# Fitting a nanobody to a Synergistales SHS2 domain

This site posed a problem of mixed chemistry: the target's strands offered hydrophobic side chains and backbone hydrogen-bonding groups, with acidic and basic residues close by. A binder had to cover the greasy surface while accommodating the charges around it.

The target was an SHS2 domain-containing protein from Synergistales: MAWRLLEHTADAGFEAEADTLAEVFLDAAEAFLFLAAGLTPGDFPGSGEKSELFLSSPDGEELAVSWLNELLFLAETRSVFFLPVKVTVSLSPPAIAASGRTVPLNGRVLSVKAATYGGLVLRTSPRPFLRMILDL

The starting binder was a nanobody (VHH): QVQLQESGGGLVQAGGSLRLSCAASGRTFSNFTFAWFRQTPGKEREFVAAIFDKYDDTLYADSVKGRLTISRGNAKNTVSLQMNVLKPDDTAVYYCAALDSYYRSGFDYWGQGTQVTVSS

The two are predicted to dock like this:
């Protein structure tokens, strides 16, 4: 698949690599949901409530961190997990528009406190790639 | 309370142009992001274009890049979508949406939609 958990580290994190930056951001959200709550795409039924998410940032690294921290914000303030289904993303200027589905937290406790800049790698060549460490 | 009203839809020949407008009323819009979405029968609503509050940065879906242009009006309570070189696949109901632009603050405002029909 397009993302994997980081090995050989005390920190929780993931790497995502794909043919497009949009796919990398989709994969990052999947990785976040798995690390934060053990969720997979199968936990988001097609009949789930639809939602949209829009962000802009001064640079691509901040966009990546803000992307995952917004998913965390939704869980903390709206008691929902958001799985993006379609993403439009640019680094010139850095911005993202996503549509997807939500499911209720249903009493789940989040394992993640924040997405961080520590060890962050975001690149567009030779293939779009994101590595990120999460604060548990 | 924020209310959004779209206008400018209609029937146009392929290759033609239309200009959609969205007027917002209620609260002051100094820091809102606006977006256009579209939906065809039997399909899910899709993102078309956005204009962000900060520096009026724009973002376009790949399917419309170079053909559609979103812009904010002088009074900042209107946005428009200039639609050029229209294709039959652009036929849809177009919706204007407004979001709290600084953060995803948790409210969405949507217009009623305006029909665009592109004949071949």
């Amino acid at each position: 698949m397009a993302w994997r958990l980081l090995e050989h580290t005390a920190d929780a994190g993931f790497e995502a690599e794909a043919d497009t930056l949009a796919e990398v951001f989709l994969d990052a959200a999947e990785a976040f949901l798995f690390l934060a709550a053990g969720l997979t795409p199968g936990d988001f039924p097609g009949s789930g409530e639809k939602s949209e998410l829009f962000l802009s940032s001064p640079d691509g690294e901040e966009l990546a961190v803000s992307w995952l921290n917004e998913l965390l914000f939704l869980a903390e303030t709206r008691s929902v997990f958001f799985l993006p289904v379609k993403v439009t993303v640019s680094l010139s200027p850095p911005a993202i528009a996503a549509s997807g589905r939500t499911v209720p937290l249903n009493g789940r406790v989040l394992s993640v406190k924040a997405a961080t800049y520590g060890g962050l790698v975001l690149r567009t060549s030779p293939r779009p790639f994101l590595r990120m460490i999460l604060d548990l | 309370q924020v209310q959004l009203q779209e206008s400018g839809g209609g029937l146009v020949q392929a290759g033609g142009s239309l200009r959609l407008s969205c007027a917002a009323s209620g609260r002051t819009f100094s820091n809102f992001t606006f977006a256009w979405f579209r939906q065809t029968p039997g399909k899910e609503r899709e993102f078309v274009a956005a204009i962000f509050d900060k520096y009026d940065d724009t973002l376009y879906a790949d399917s419309v890049k170079g053909r559609l242009t979103i812009s904010r009006g002088n009074a900042k309570n209107t946005v428009s979508l200039q639609m050029n070189v229209l294709k039959p696949d652009d036929t849809a109901v177009y919706y204007c949406a407004a979001l709290d632009s600084y953060y995803r603050s948790g409210f969405d405002y949507w217009g009623q939609g305006t029909q665009v029909t592109v004949s071949s």

All structures and binding changes here were computed predictions, not measurements. Residues are numbered sequentially along each chain, not by an antibody scheme. Each design was built on, and compared with, the baseline, meaning the best design up to that point.

## 1. Leu59 to Ile and Leu99 to Ser

The binder's Leu59, in CDR2, lay against target Thr88, Ala95, Ile96 and Ala97, while Leu99 in CDR3 had no consistent contact. Owing to their replacement by Ile and Ser, the predicted complex weakened greatly, and the baseline stood.

No reliable pose emerged. Branching nearer the backbone may have suited position 59 poorly, or Ser99 may have supported its loop less well; the two effects could not be separated.

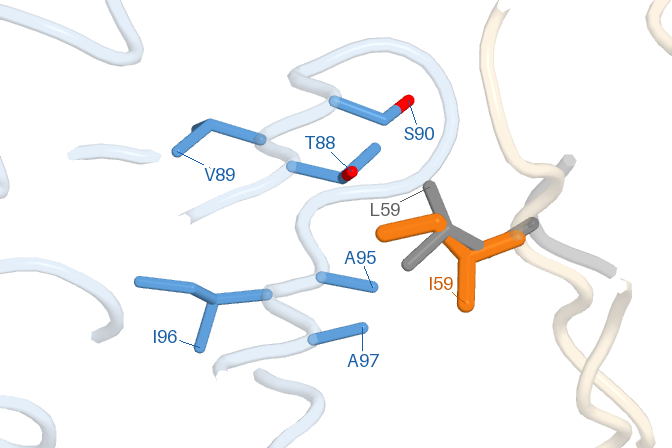
Leu59 to Ile beside target Thr88 and Ala95 to Ala97, with the old side chain gray, the new one orange and target residues blue. Here and below, any dashes link polar atoms that lie close in one sampled model; the text follows the consensus of the predictions, so the two can differ.

## 2. Arg104 to Glu and Ser105 to Asp

In the binder's CDR3, Arg104 rested against target Glu70, and Ser105 grazed target Arg78. The variant with Glu and Asp here was predicted to bind far less tightly than the baseline and was dropped.

Its placement on the target was uncertain. Two new carboxylates near target Glu52 and Glu70 could have caused repulsion, but this remained conjecture.

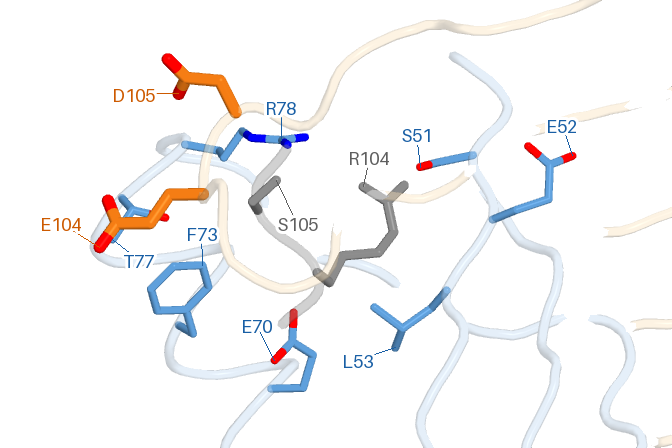
Arg104 to Glu and Ser105 to Asp, laid onto the earlier pose near target Glu52, Glu70 and Arg78.

## 3. Ser105 to Tyr

The binder's Ser105, with its marginal contact to target Arg78, was replaced alone by Tyr. This was expected to raise affinity, and the design became the baseline.

Tyr105 packed against target Ser51, Leu74 and Thr102. Its ring probably filled space between the strands and the helix that serine was too small to reach.

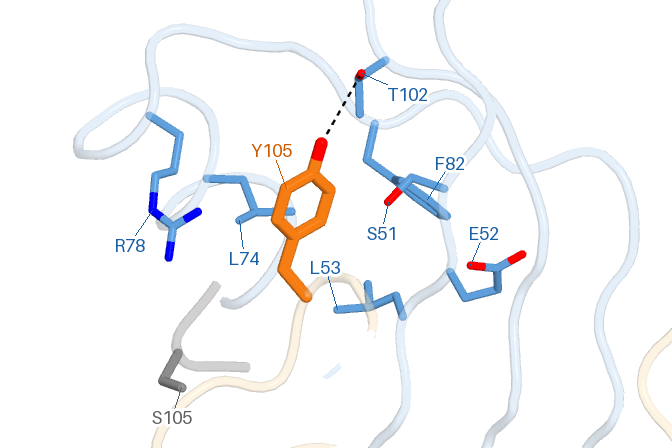
Ser105 to Tyr among target Ser51, Leu74, Arg78 and Thr102, with the old binder laid onto the new pose.

## 4. Gly106 to Asn

The binder's Gly106 formed a backbone-to-backbone hydrogen bond with target Glu52. With Asn in its place, predicted binding was stronger than the baseline's, and the replacement was kept.

Asn106 preserved that bond, added another to the Glu52 backbone and touched target Ser51. A short amide side chain seemed well suited to the polar backbone of this strand.

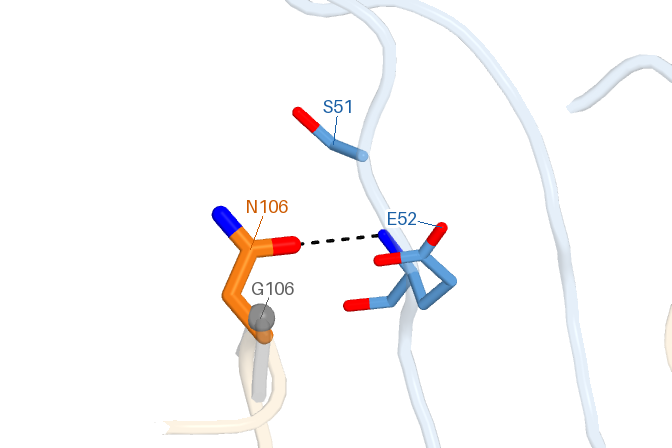
Gly106 to Asn next to target Ser51 and Glu52.

## 5. Asp57 to Glu

Asp57, in the binder's CDR2, sat against target Pro93. Under its replacement by Glu, modelled binding was much worse, so Asp stayed.

Glu57 still touched Pro93, but the distant salt bridge between binder Glu44 and target Lys50 disappeared. The extra methylene may have disturbed how the binder sat, although local contacts did not explain so large a loss.

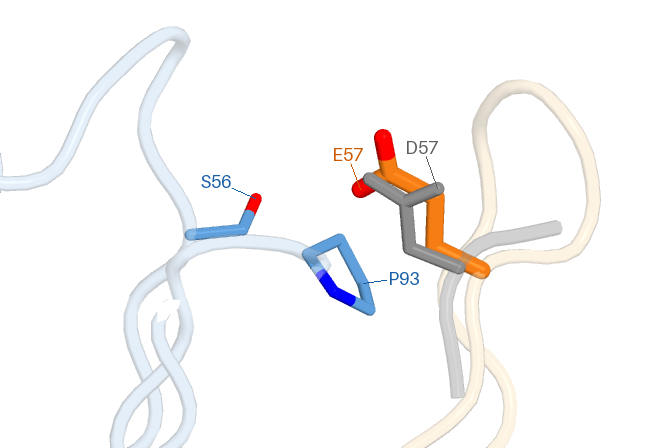
Asp57 to Glu near target Ser56 and Pro93.

## 6. Asp57 to Glu and Thr58 to Asn

The same replacement at binder Asp57 was paired with Asn at Thr58, which had only brushed target Pro93. Owing to the pair, the computed complex weakened sharply, and neither was kept.

The binder shifted. Glu57 hydrogen-bonded to target Ser92, and Asn58 had no stable contact. Binder Thr33 reached target Phe54 and Arg45 gained contacts, but framework residues Phe37 and Phe47 left Phe54, and the Glu44 bridge to target Lys50 broke again. The new contacts apparently could not repay those losses.

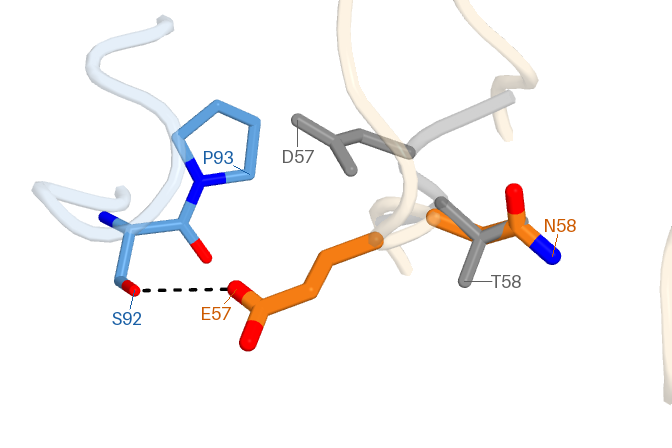
Asp57 to Glu and Thr58 to Asn near target Ser92 and Pro93, with the old binder laid onto the new pose.

## 7. Tyr102 to Arg

Tyr102, in the binder's CDR3, had no lasting contact with the target. The Arg variant was predicted to bind about as tightly as the baseline, which was retained.

Arg102 found no partner either, so in this setting the side chain probably mattered little.

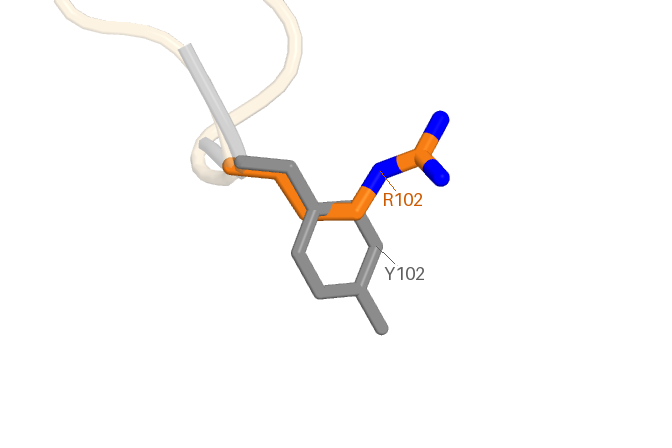
Tyr102 to Arg, with no target residue close enough to be drawn.

## 8. Tyr105 to Arg

The binder's Tyr105 nestled against target Ser51, Leu74 and Thr102. Replacing it with Arg was expected to lower affinity greatly, and Tyr remained.

Arg105 lost that packing and brought a positive charge near target Arg78. The backbone bonds from binder Arg104 to target Phe54 and from binder Asn106 to target Glu52 vanished, as did the Glu44 salt bridge. Losing the ring, perhaps compounded by repulsion, seemed to loosen the loop from the strand.

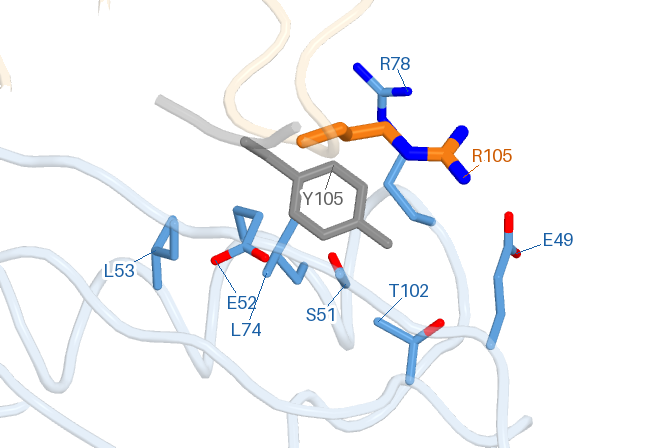
Tyr105 to Arg among target Ser51, Leu74, Arg78 and Thr102.

## 9. Tyr103 to Arg and Arg104 to Val

The binder's Tyr103 had no regular contact. Arg104 bonded to target Phe54 through the backbone, packed on Leu55 and Glu70, and formed a salt bridge with Glu70. With Arg103 and Val104, the design was predicted to bind more strongly and became the baseline.

Val104 kept the backbone bond and packing but gave up the salt bridge, while Arg103 lay near the like charge of target Arg78. The contacts thus did not explain the gain. Valine's preference for strand conformations may have helped, but neither replacement was tested alone.

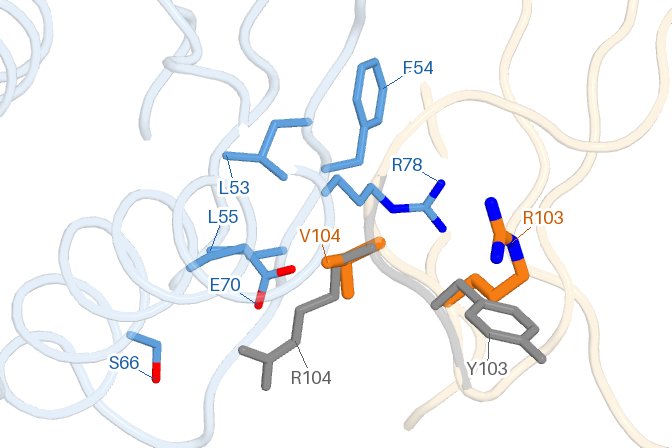
Tyr103 to Arg and Arg104 to Val near target Phe54, Leu55, Glu70 and Arg78.

## 10. Asp56 to Gly

Asp56, in the binder's CDR2, did not consistently touch the target. With Gly there, computed binding was worse, and the replacement was discarded.

Gly56 made no contact either, and binder Tyr105 even gained a hydrogen bond to target Ser51. The cost may have come from a more flexible CDR2, which the contacts could not show.

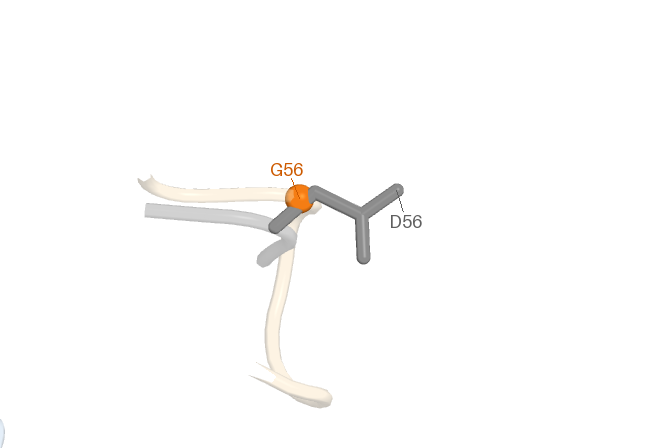
Asp56 to Gly, with no target residue near enough to appear.

## 11. Phe29 to Ile

Phe29, in the binder's CDR1, had no steady partner on the target. After its replacement by Ile, the predicted complex held about as well as before, and the baseline was unchanged.

Ile29 also stayed clear. Binder Phe37 and Phe47 left target Phe54 while Thr33 reached it; binder Phe52 traded target Leu55 for Pro93, and Trp110 met target Glu52. These exchanges appeared to cancel.

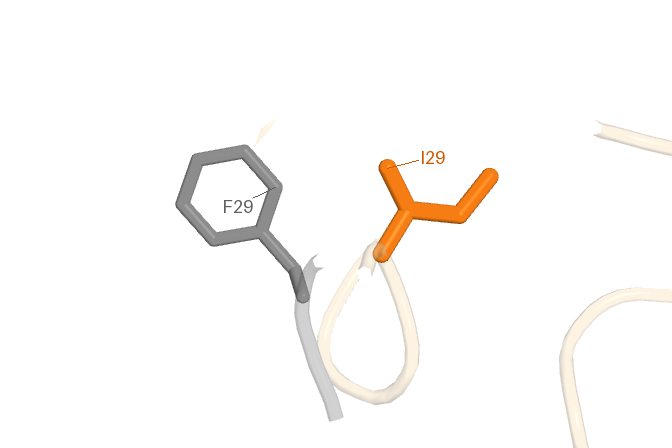
Phe29 to Ile, with the old binder laid onto the new pose and no target residue close enough to show.

## 12. Phe107 to Tyr

Phe107, in the binder's CDR3, packed against target Glu52 and Phe54. The Tyr variant was predicted to bind much less tightly and was set aside.

Tyr107 kept the Glu52 contact but lost Phe54, and relief of the like-charge pairing between binder Arg103 and target Arg78 did not compensate. The added hydroxyl probably fitted poorly in this hydrophobic cluster and displaced the ring.

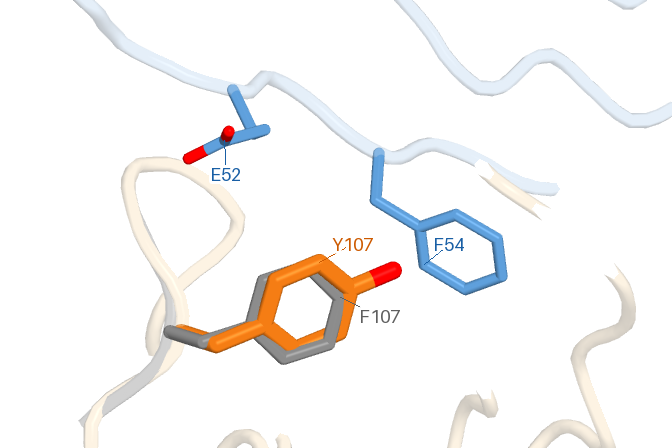
Phe107 to Tyr beside target Glu52 and Phe54.

## 13. Phe52 to Tyr and Leu59 to Phe

In the binder's CDR2, Phe52 covered target Phe54, Leu55, Ser56 and Ala95, while Leu59 covered Thr88, Ser90 and Ala95 to Ala97. Replacing them with Tyr and Phe was expected to reduce affinity substantially, so the baseline stood.

Phe59 additionally reached target Phe54 and Val89, but Tyr52 lost Leu55 and Ala95. Binder Phe37 and Phe47 came off Phe54, and Asp57 left target Pro93, though Thr33, Tyr105 and Trp110 gained contacts. Together, the larger side chains may have crowded a snug surface.

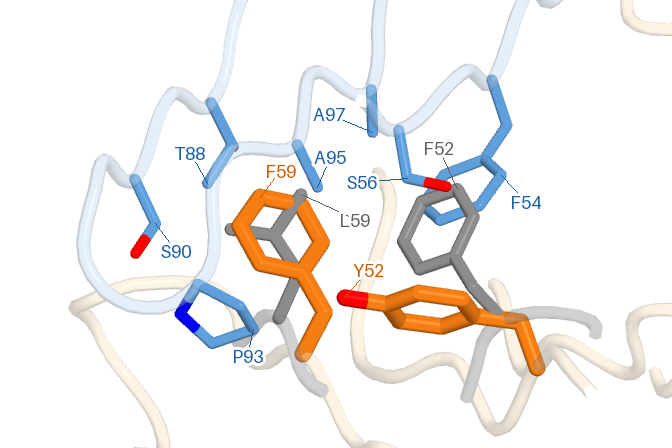
Phe52 to Tyr and Leu59 to Phe over target Phe54, Ser56, Thr88, Ala95 and Ala97.

## 14. Leu59 to His and Tyr105 to Leu

Binder Leu59, on the strands around target Ala97, became His. Binder Tyr105, which touched target Ser51, Leu74, Arg78 and Thr102, became Leu. Predicted binding was far weaker than the baseline's, and both were dropped.

No trustworthy pose was obtained. A polar ring at 59 or the missing aromatic ring at 105 could each have spoiled the packing.

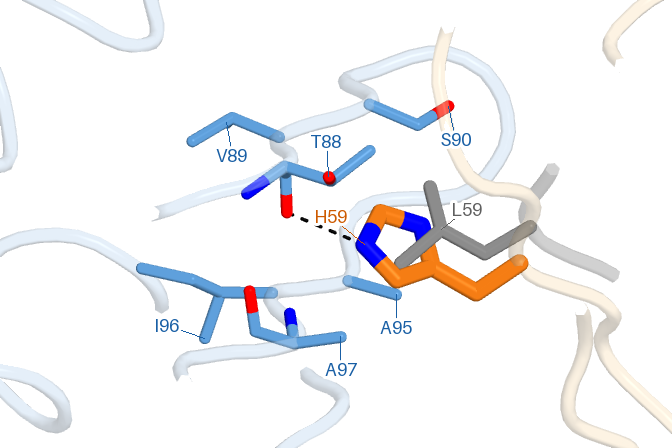
Leu59 to His near target Thr88, Ser90 and Ala95 to Ala97.

## 15. Phe34 to Val and Tyr102 to Arg

Neither Phe34 in the binder's CDR1 nor Tyr102 in CDR3 had a persistent target contact. Under their replacement by Val and Arg, modelled binding was better, and both were carried forward.

Val34 stayed off the target, but Arg102 now hydrogen-bonded to the backbone of target Ser56. Binder Arg103 left target Arg78, formed a salt bridge with Glu70 and packed on Leu55, as Val104 gave up those two neighbours. Binder Ala35 also touched target Phe54. Since Arg102 alone had been neutral on an earlier baseline, Val34 or the intervening changes at 103 and 104 may have let CDR3 settle differently.

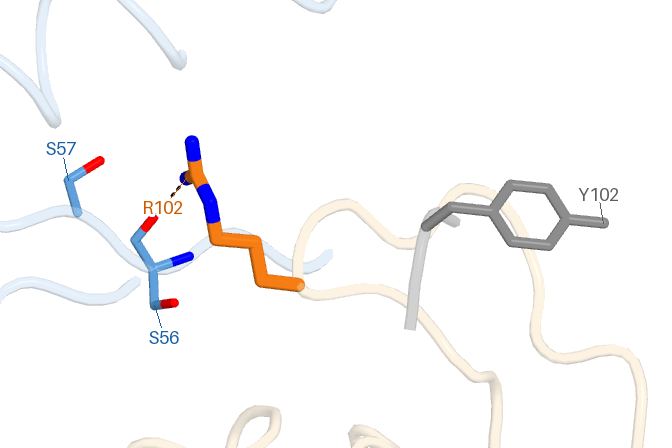
Tyr102 to Arg near target Ser56 and Ser57, with the old binder laid onto the new pose.

## 16. Tyr105 to Arg

The binder's Tyr105 now lay against target Leu74 and Arg78 and hydrogen-bonded to Thr102. Owing to its replacement by Arg, the predicted complex weakened greatly, and Tyr was retained.

Arg105 formed a salt bridge with target Glu70, packed on Phe73, Leu74 and Arg78, and made a backbone hydrogen bond with Arg78. However, the Thr102 bond was gone, and binder Arg103 lost target Leu55. As in design 8, a flexible cation seemed a poor substitute for the ring, even with a charge partner.

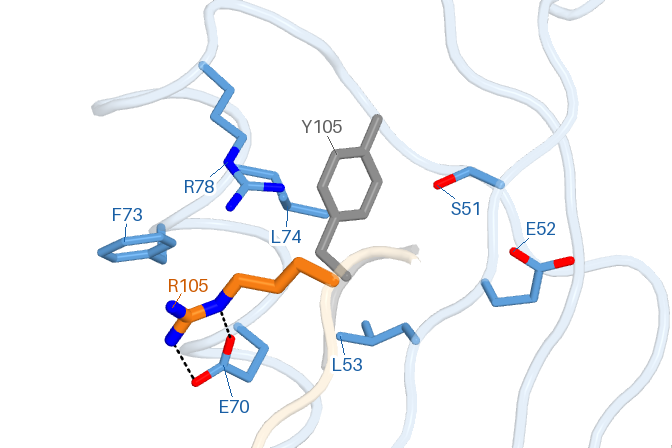
Tyr105 to Arg among target Glu70, Phe73, Leu74 and Arg78.

## What the predictions favored for this target

Design 15 was the best overall, with a confidently modelled interface and far better predicted binding than the start. It carried Phe34 to Val, Tyr102 to Arg, Tyr103 to Arg, Arg104 to Val, Ser105 to Tyr and Gly106 to Asn.

Its sequence was: QVQLQESGGGLVQAGGSLRLSCAASGRTFSNFTVAWFRQTPGKEREFVAAIFDKYDDTLYADSVKGRLTISRGNAKNTVSLQMNVLKPDDTAVYYCAALDSRRVYNFDYWGQGTQVTVSS

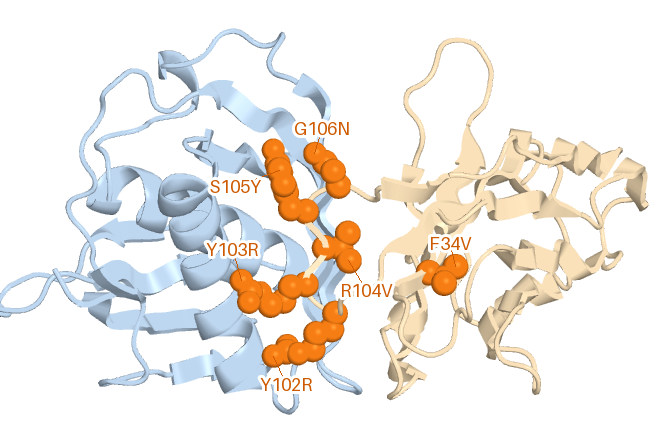
The whole final complex, with the target pale blue, the binder pale orange and side chains that differ from the start as orange spheres.

The predictions favored a hydrophobic cradle for target Phe54, built from binder Ala35, Phe37, Phe47, Ala50, Phe52 and Phe107. Beside it, Leu59 covered the strands and Asp57 met target Pro93. Binder Glu44 paired with target Lys50 and Arg101, and binder Arg45 with target Glu52.

In CDR3, they favored backbone pairing through Val104 and Asn106, a small amide side chain at 106, and Tyr105 against target Leu74, Arg78 and Thr102. In the best design's setting, Arg102 and Arg103 reached the target's Ser56 backbone and Glu70.

The single replacements to avoid in the binder were Arg at 105, Tyr at 107, Glu at 57 and, less severely, Gly at 56. Acids at 104 and 105, Tyr at 52, and Ile, Phe or His at 59 also fared badly, but were tested only in pairs, so their individual costs remained uncertain.